The target was the KANL3/Tex30 alpha/beta hydrolase-like domain-containing protein from a Dehalococcoidia bacterium.

Target sequence, possibly one domain of the protein: MFLKPTVSRAEGLVIGGKSMGGRIASMVAEEAGVAGVVCFGYPFHPPGKPDRLRTAHLEPIRTPVLILQGERDPFGRREEVAGYGLSEQVRLHWLVDGDHGLKPRKASGRTEAENLAEAVGEAARFVFEVTGG

Starting nanobody, numbered sequentially along the chain: QVQLQESGGGLVQAGGSLRLSCAASGRTSSISEMGWYRQAPGKERELVATILLIGVTEYADSVRGRFTIARDNAKNTVYLQMNSLNPEDTAVYYCNADDSFYDPYNPEFYWGQGTQVTVSS

Modelled complex:
Amino acid sequence: MFLKPTVSRAEGLVIGGKSMGGRIASMVAEEAGVAGVVCFGYPFHPPGKPDRLRTAHLEPIRTPVLILQGERDPFGRREEVAGYGLSEQVRLHWLVDGDHGLKPRKASGRTEAENLAEAVGEAARFVFEVTGG
Amino acid sequence: QVQLQESGGGLVQAGGSLRLSCAASGRTSSISEMGWYRQAPGKERELVATILLIGVTEYADSVRGRFTIARDNAKNTVYLQMNSLNPEDTAVYYCNADDSFYDPYNPEFYWGQGTQVTVSS
Repeated sequence: MFLKPTVSRAEGLVIGGKSMGGRIASMVAEEAGVAGVVCFGYPFHPPGKPDRLRTAHLEPIRTPVLILQGERDPFGRREEVAGYGLSEQVRLHWLVDGDHGLKPRKASGRTEAENLAEAVGEAARFVFEVTGG
Repeated sequence: QVQLQESGGGLVQAGGSLRLSCAASGRTSSISEMGWYRQAPGKERELVATILLIGVTEYADSVRGRFTIARDNAKNTVYLQMNSLNPEDTAVYYCNADDSFYDPYNPEFYWGQGTQVTVSS
């Protein structure tokens, strides 16, 4: 007698990744039944191609998604993303002057370490919220 | 360079089905994502479905559950199975391929010539 693999109901699990990895996590989230998704630097569109949006699955998504995004990210800048029709379950947290790696320019008055620490803190808070602490 | 050739369009009655094909040729090893867009008269081109090389898919909300995208990596061909068609699906359907996954800052994008799909009532 084999133990049948349980179809994972990953209700206490948060998945995620950076860039494409985060996008892939968000694309499989509902089928996998996860509690939430965290993406560092979501690639909303290829740089220079703002009409090539990768948001179709995020419009109806019911799984909580946290996107930690640099304000200057060429894959989706703050002013661009404000106009997207994302589900209420998608939460954007903006890192001041950050690029795709959340790295700010020197003139911003922020450091990469500060942006990363802020992003990690927000991710931890989100994970606590969606998994029931 | 990559060339994309669509086929399978045509006229179909509402409720019917069609299967579109898009064969890629040329330097296809760099393609990481292929998909279908459509453009109805007087409207902007819109995403229909995409499929990554690894098989993960994305669908426009308006076609979810009715359309299925699939990829045959050995033939460098992507298919769009369109079921339960309605008149709002009438459009020119364009195959698309890109390598933005491998070079996200300098992507190359390729488009087919388009194939007409007309759904009559």

All the structures and binding effects described here came from computational prediction, and none was measured.

Trial 1 made the swap p.Pro107Asn in CDR3 of the binder, and predicted affinity decreased. The proline had only grazed Pro46 in a target loop, yet with asparagine in its place the complex could not be modelled with confidence. So faint a contact hardly explained the loss. Proline restricts the backbone through its ring, and it may have helped to hold CDR3 in shape. The starting design remained the running best.

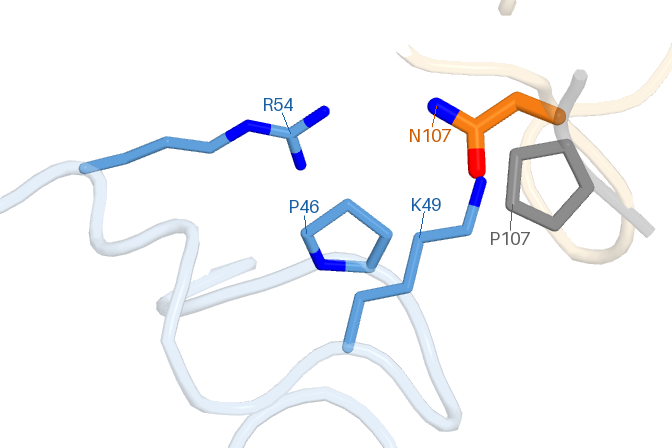
The p.Pro107Asn swap near target Pro46, Lys49 and Arg54, with the old side chain in gray, the new one in orange and the target's residues in blue. The close-ups each come from a single predicted structure, whose polar contacts are dashed; a bond that most other predictions lack is treated as absent in the text.

Trial 2 introduced p.Tyr105Trp, also in CDR3, and the variant was predicted to bind better. Tyrosine had rested against the target's Phe75. Tryptophan kept that partner and also reached Pro47, Pro74 and His100, all in target loops. Its broad indole ring probably suited this group of ring-shaped side chains because it could cover more of their surface. Elsewhere, the binder's Glu58 gained a hydrogen bond to the backbone of target His57, while the binder's Phe109 lost contact with Pro46. The design carrying Trp105 became the running best.

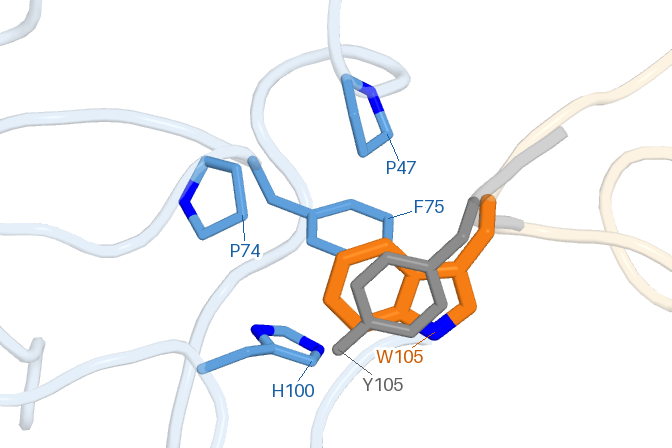
The p.Tyr105Trp swap with target Pro47, Pro74, Phe75 and His100.

Trial 3 repeated p.Pro107Asn, now alongside Trp105, and predicted affinity was much lower. In the running best, Pro107 sat against the target's Pro46. Asparagine gave up that contact and formed a backbone hydrogen bond with target Lys49, while the binder's Phe109 regained its contact with Pro46. These gains evidently did not compensate. Two backgrounds now suggested that proline supplied something asparagine could not, perhaps rigidity combined with a compact nonpolar surface. Pro107 was retained.

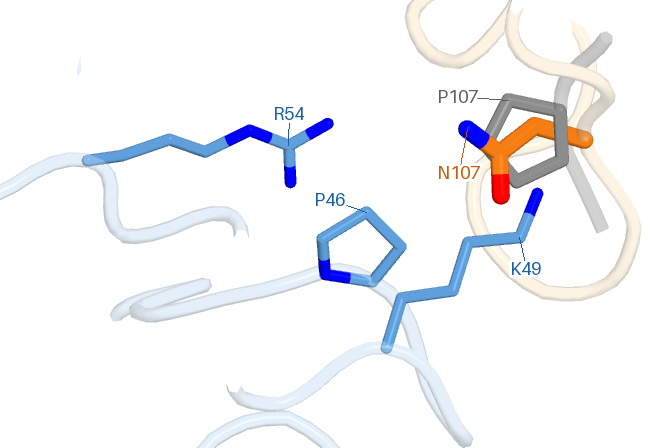
The p.Pro107Asn swap beside target Pro46, Lys49 and Arg54.

Trial 4 tested p.Thr57Ser in CDR2, and predicted affinity was essentially unchanged. Threonine had lain at the fringe of the interface, just brushing Met27 on a target helix, and serine did the same. The swap removed a methyl group and preserved the hydroxyl, so that methyl apparently contributed little. The running best kept Thr57.

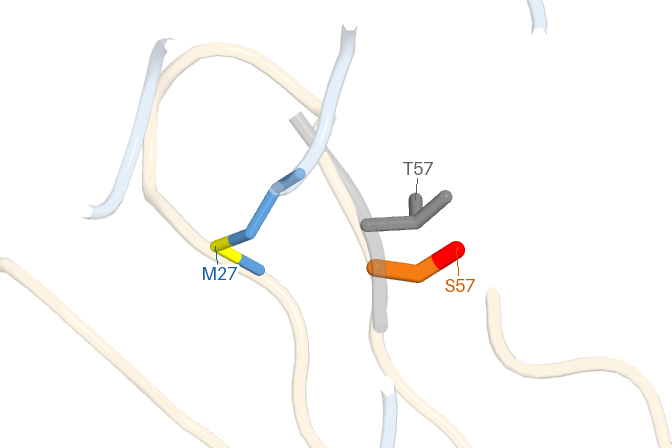
The p.Thr57Ser swap next to target Met27.

In trial 5, p.Pro107Leu was expected to reduce affinity sharply. The proline's contact with target Pro46 gave way to a model with no reliable placement of the binder. Leucine is nonpolar, so its result, taken with that of asparagine, suggested that hydrophobicity alone was insufficient here. Both replacements lacked the ring that ties proline's side chain to its backbone, which made loop geometry a plausible common explanation. The swap was discarded.

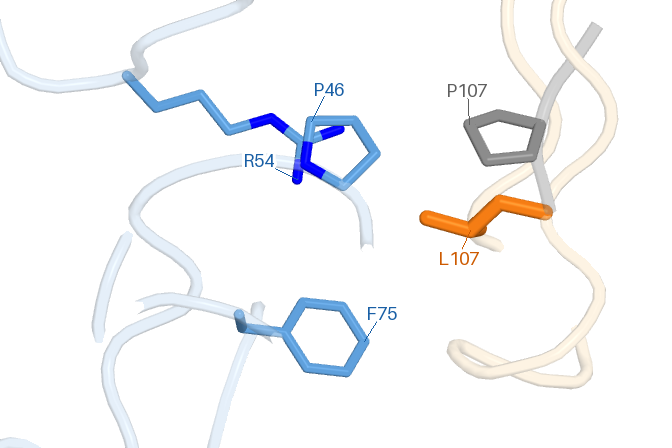
The p.Pro107Leu swap with target Pro46, Arg54 and Phe75.

Trial 6 combined p.Glu33Asp + p.Ser100Tyr, and the variant was predicted to bind far worse. In CDR1, Glu33 had formed a salt bridge with the target's Arg23, and in CDR3, Ser100 had formed a hydrogen bond with the target's Arg54. The variant's binding arrangement was too uncertain to interpret. Aspartate keeps the negative charge but has a shorter reach, whereas tyrosine keeps a hydroxyl but carries it on a bulky ring. Either could have disturbed a closely fitted polar contact, and their effects could not be separated. Neither was carried forward.

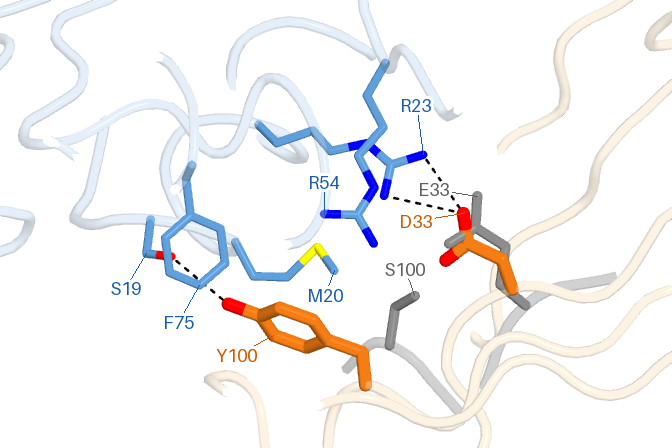
The p.Glu33Asp + p.Ser100Tyr swaps with target Ser19, Met20, Arg23, Arg54 and Phe75.

Trial 7 paired two CDR3 swaps, p.Phe101His + p.Phe109Ser, and predicted affinity was lower. Phe101 had nestled against Met20 and Ile24 in a helical part of the target, but the more polar histidine made only a glancing contact with Met20. Phe109 had lain along the target's Lys49 and Arg52, and serine replaced this with a hydrogen bond to Arg52. The new bond may have been too little return for the nonpolar contact lost at both sites, although the blame could not be assigned to one swap. The running best kept both phenylalanines.

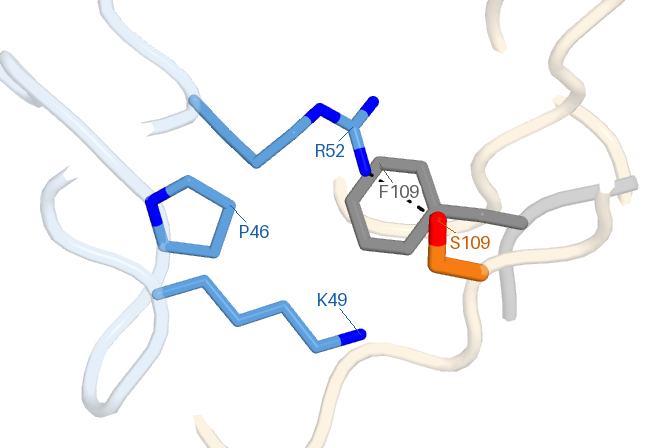
The p.Phe109Ser swap with target Pro46, Lys49 and Arg52.

With p.Val56Phe in trial 8, predicted affinity decreased steeply. This CDR2 valine had fitted against Met27 and Val28 on a target helix. Phenylalanine still met Val28 but exchanged Met27 for Ile24, and the binder's Glu58 lost its hydrogen bond to the backbone of target His57. The patch was nonpolar, so the difficulty was probably one of shape: a large ring may have shifted CDR2 enough to disturb its other contacts. Val56 stayed.

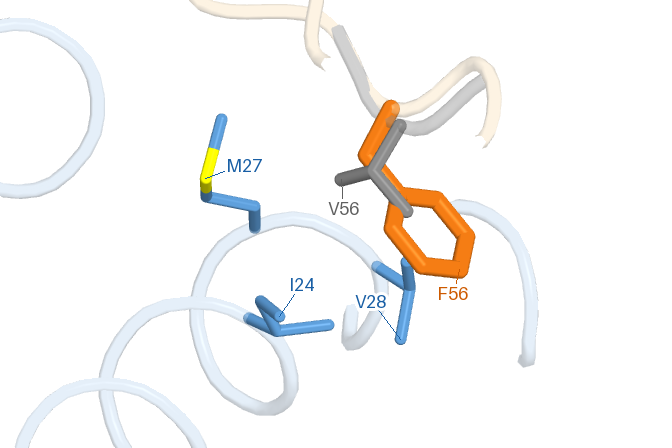
The p.Val56Phe swap against target Ile24, Met27 and Val28.

Trial 9 made the swap p.Trp105Phe, which was expected to reduce affinity. Phenylalanine held on to the target's Phe75 but no longer reached Pro47, Pro74 or His100, leaving the same limited contact that tyrosine had made. This supported the inference that tryptophan's advantage lay in the extent of its fused rings, since a smaller aromatic side chain fell short with or without a hydroxyl. Trp105 was kept.

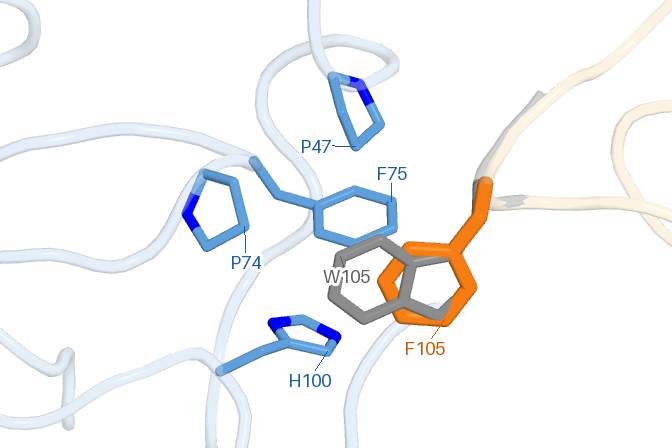
The p.Trp105Phe swap with target Pro47, Pro74, Phe75 and His100.

Trial 10 introduced p.Ser100Asp + p.Phe109Tyr, and predicted affinity was far lower. Ser100 had been hydrogen-bonded to target Arg54, and Phe109 had leaned on target Lys49 and Arg52. No dependable model of the new complex emerged. An aspartate near an arginine and an extra hydroxyl near basic residues might both have seemed compatible, and the available contacts did not explain the result. Ser100 had now been replaced in two unfavorable pairs, but never alone, so its importance remained uncertain. Both swaps were dropped.

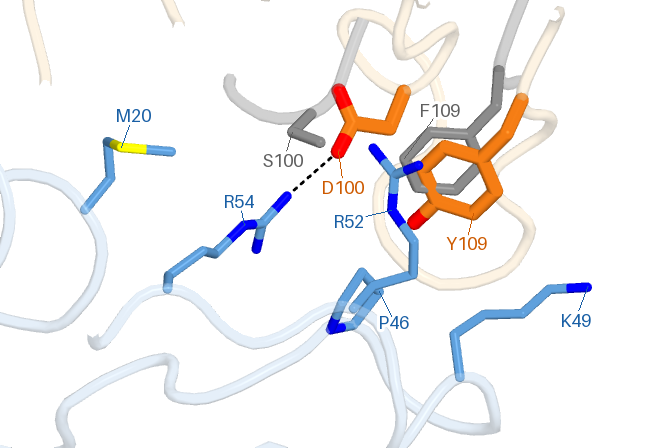
The p.Ser100Asp + p.Phe109Tyr swaps with target Met20, Pro46, Lys49, Arg52 and Arg54.

In trial 11, the p.Trp105Ile variant was predicted to bind much worse. Tryptophan had spanned the target's Pro47, Pro74, Phe75 and His100, whereas isoleucine left the binder's position in doubt. Isoleucine is hydrophobic but branched, with no flat face to lay against these rings. The series at position 105 therefore suggested that an aromatic surface mattered and that a larger one served better. The running best was unchanged.

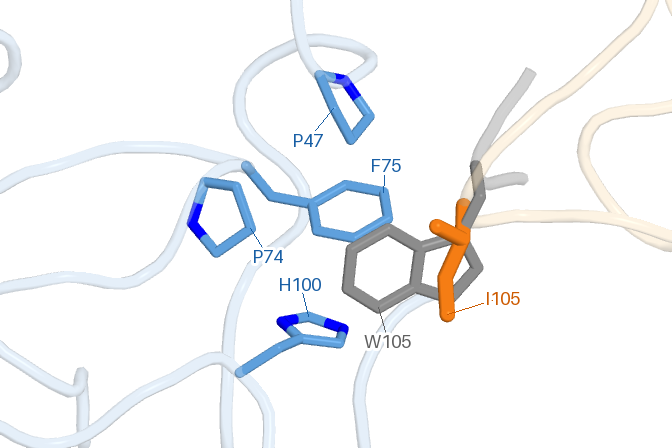
The p.Trp105Ile swap with target Pro47, Pro74, Phe75 and His100.

Trial 12 tested p.Pro104Glu in CDR3, and predicted affinity increased. Proline had contacted only the target's Phe75. Glutamate preserved that contact, added one with Met20 and formed a hydrogen bond with target Ser19. Its mixed character probably suited the site, with methylene groups able to lie against nonpolar neighbors and a carboxylate able to accept a hydrogen bond. Unlike Pro107, this proline could be replaced to advantage. Glu104 joined Trp105 in the running best.

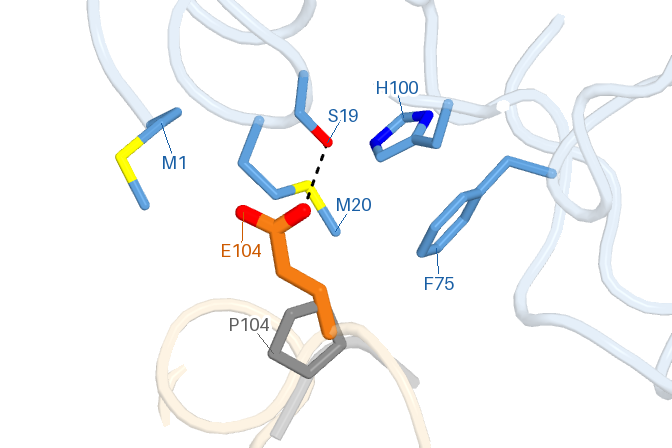
The p.Pro104Glu swap with target Met1, Ser19, Met20, Phe75 and His100.

Trial 13 combined p.Glu58Tyr + p.Glu104Gly, a pair expected to reduce affinity greatly. In CDR2, Glu58 had formed a salt bridge with target Arg23 and hydrogen bonds with the backbone of Ala56 and with both the backbone and side chain of His57. Tyrosine still lay against Ala56 and His57 and bonded to the Ala56 backbone, but the salt bridge and the bonds to His57 disappeared. Glycine at binder position 104 lost the contacts with Ser19 and Met20 and merely skimmed Pro47 and Phe75. The binder's Pro107 gained a backbone hydrogen bond to target Lys49, evidently too little to offset these losses. Either swap could have caused much of the decline, and both glutamates were retained.

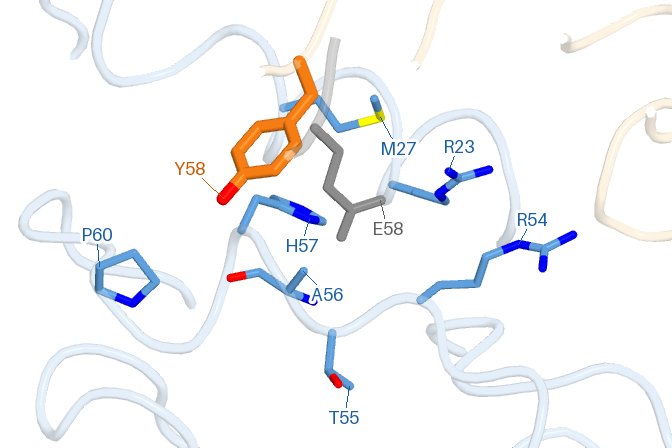
The p.Glu58Tyr swap among target residues including Arg23, Ala56 and His57.

For p.Val56Glu in trial 14, predicted affinity was lower. Glutamate maintained valine's contacts with target Met27 and Val28, but brought a negative charge close to the target's Glu31. Repulsion between the carboxylates, and the cost of placing a charge on a nonpolar patch, were likely reasons. Together with the phenylalanine result, this suggested that the position suited a side chain both compact and uncharged. The running best kept Val56.

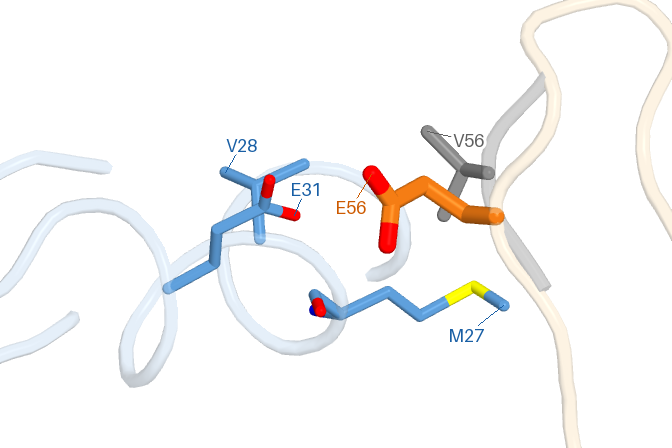
The p.Val56Glu swap with target Met27, Val28 and Glu31.

Trial 15 made the CDR2 swap p.Leu52Phe, and the variant was predicted to bind about as well as the running best. Leucine had sat against target Ile24 and Met27. Phenylalanine kept both and extended to Arg23, but the binder's nearby Ile54 lost its contact with Ile24. The gain and loss may have cancelled, with the larger ring redistributing contact along the helix. Leu52 remained in place.

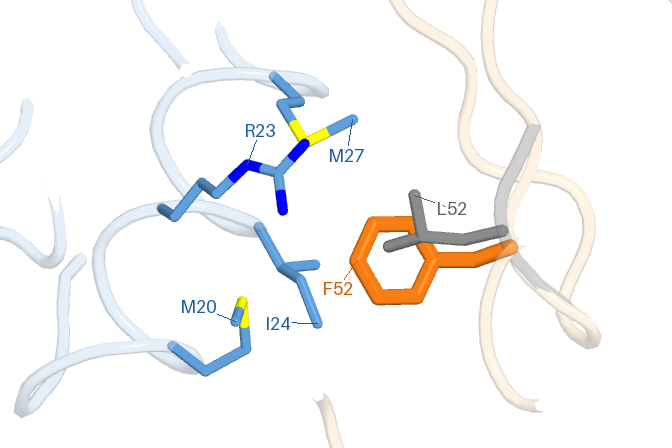
The p.Leu52Phe swap with target Met20, Arg23, Ile24 and Met27.

Trial 16 introduced p.Phe101Leu + p.Phe109Glu, which together were expected to enhance affinity. Leucine at position 101 preserved a nonpolar contact with target Met20, though it lost Ile24. At position 109, phenylalanine's contacts with target Pro46, Lys49 and Arg52 were replaced by salt bridges from glutamate to Lys49 and Arg52. The binder's framework residue Tyr37 also gained a hydrogen bond to Arg52, and its Pro107 gained a backbone hydrogen bond to Lys49. Compared with the histidine and serine of trial 7, this pair kept one site hydrophobic and offered a complementary charge at the other. That was a plausible explanation, although neither swap was tested alone. Both entered the running best.

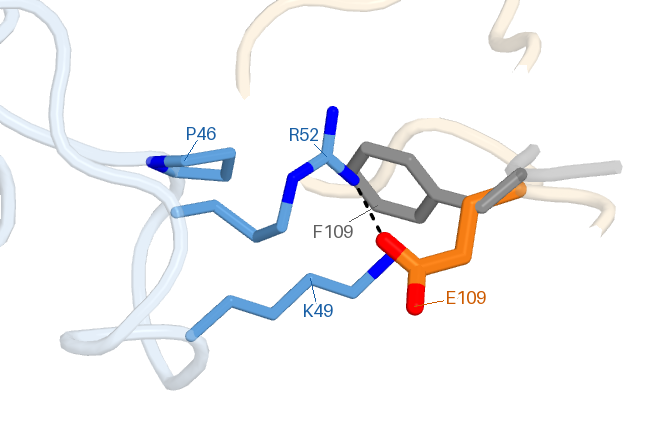
The p.Phe109Glu swap with target Pro46, Lys49 and Arg52.

The best design overall carried p.Phe101Leu + p.Pro104Glu + p.Trp105 in place of Tyr105 + p.Phe109Glu, all within CDR3. Its interface was modelled with confidence, and its predicted affinity was far higher than that of the starting nanobody.

Final sequence: QVQLQESGGGLVQAGGSLRLSCAASGRTSSISEMGWYRQAPGKERELVATILLIGVTEYADSVRGRFTIARDNAKNTVYLQMNSLNPEDTAVYYCNADDSLYDEWNPEEYWGQGTQVTVSS

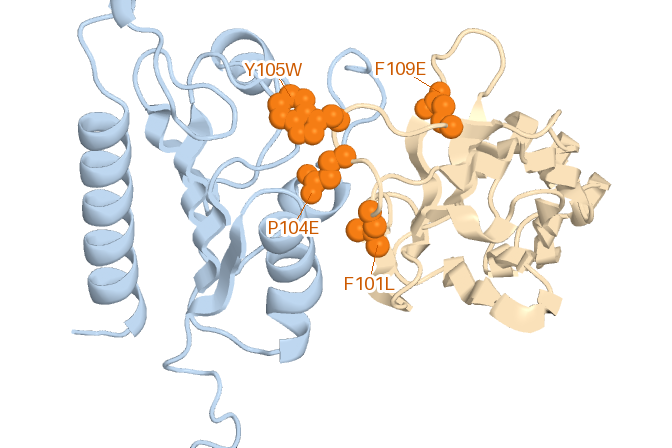
The whole final complex, with the target in pale blue, the binder in pale orange and the side chains that differ from the start as orange spheres.

For this target, the predictions favored nonpolar side chains of the right shape, flanked by acidic ones. Binder position 105 was best served by tryptophan, spanning target Pro47, Pro74, Phe75 and His100, and position 107 by proline, beside Pro46. The helical surface formed by target Met20, Ile24, Met27 and Val28 was covered by the binder's Leu101, Leu52, Ile54 and Val56. Phenylalanine was tolerated at binder position 52, but position 56 favored a small, uncharged side chain.

The favored design met the target's basic residues with carboxylates: Glu33 and Glu58 at Arg23, Glu109 at Lys49 and Arg52, and Asp98 at Arg52, which also formed hydrogen bonds with the binder's Tyr37 and Asn96. Glutamate was favored at position 104 as well, where it reached target Ser19 while lying against Met20 and Phe75. The predictions argued against a smaller side chain at position 105, asparagine or leucine at 107, and bulk or negative charge at 56. They also advised caution in replacing the binder's Glu33, Glu58 or Ser100, although that evidence came only from paired swaps.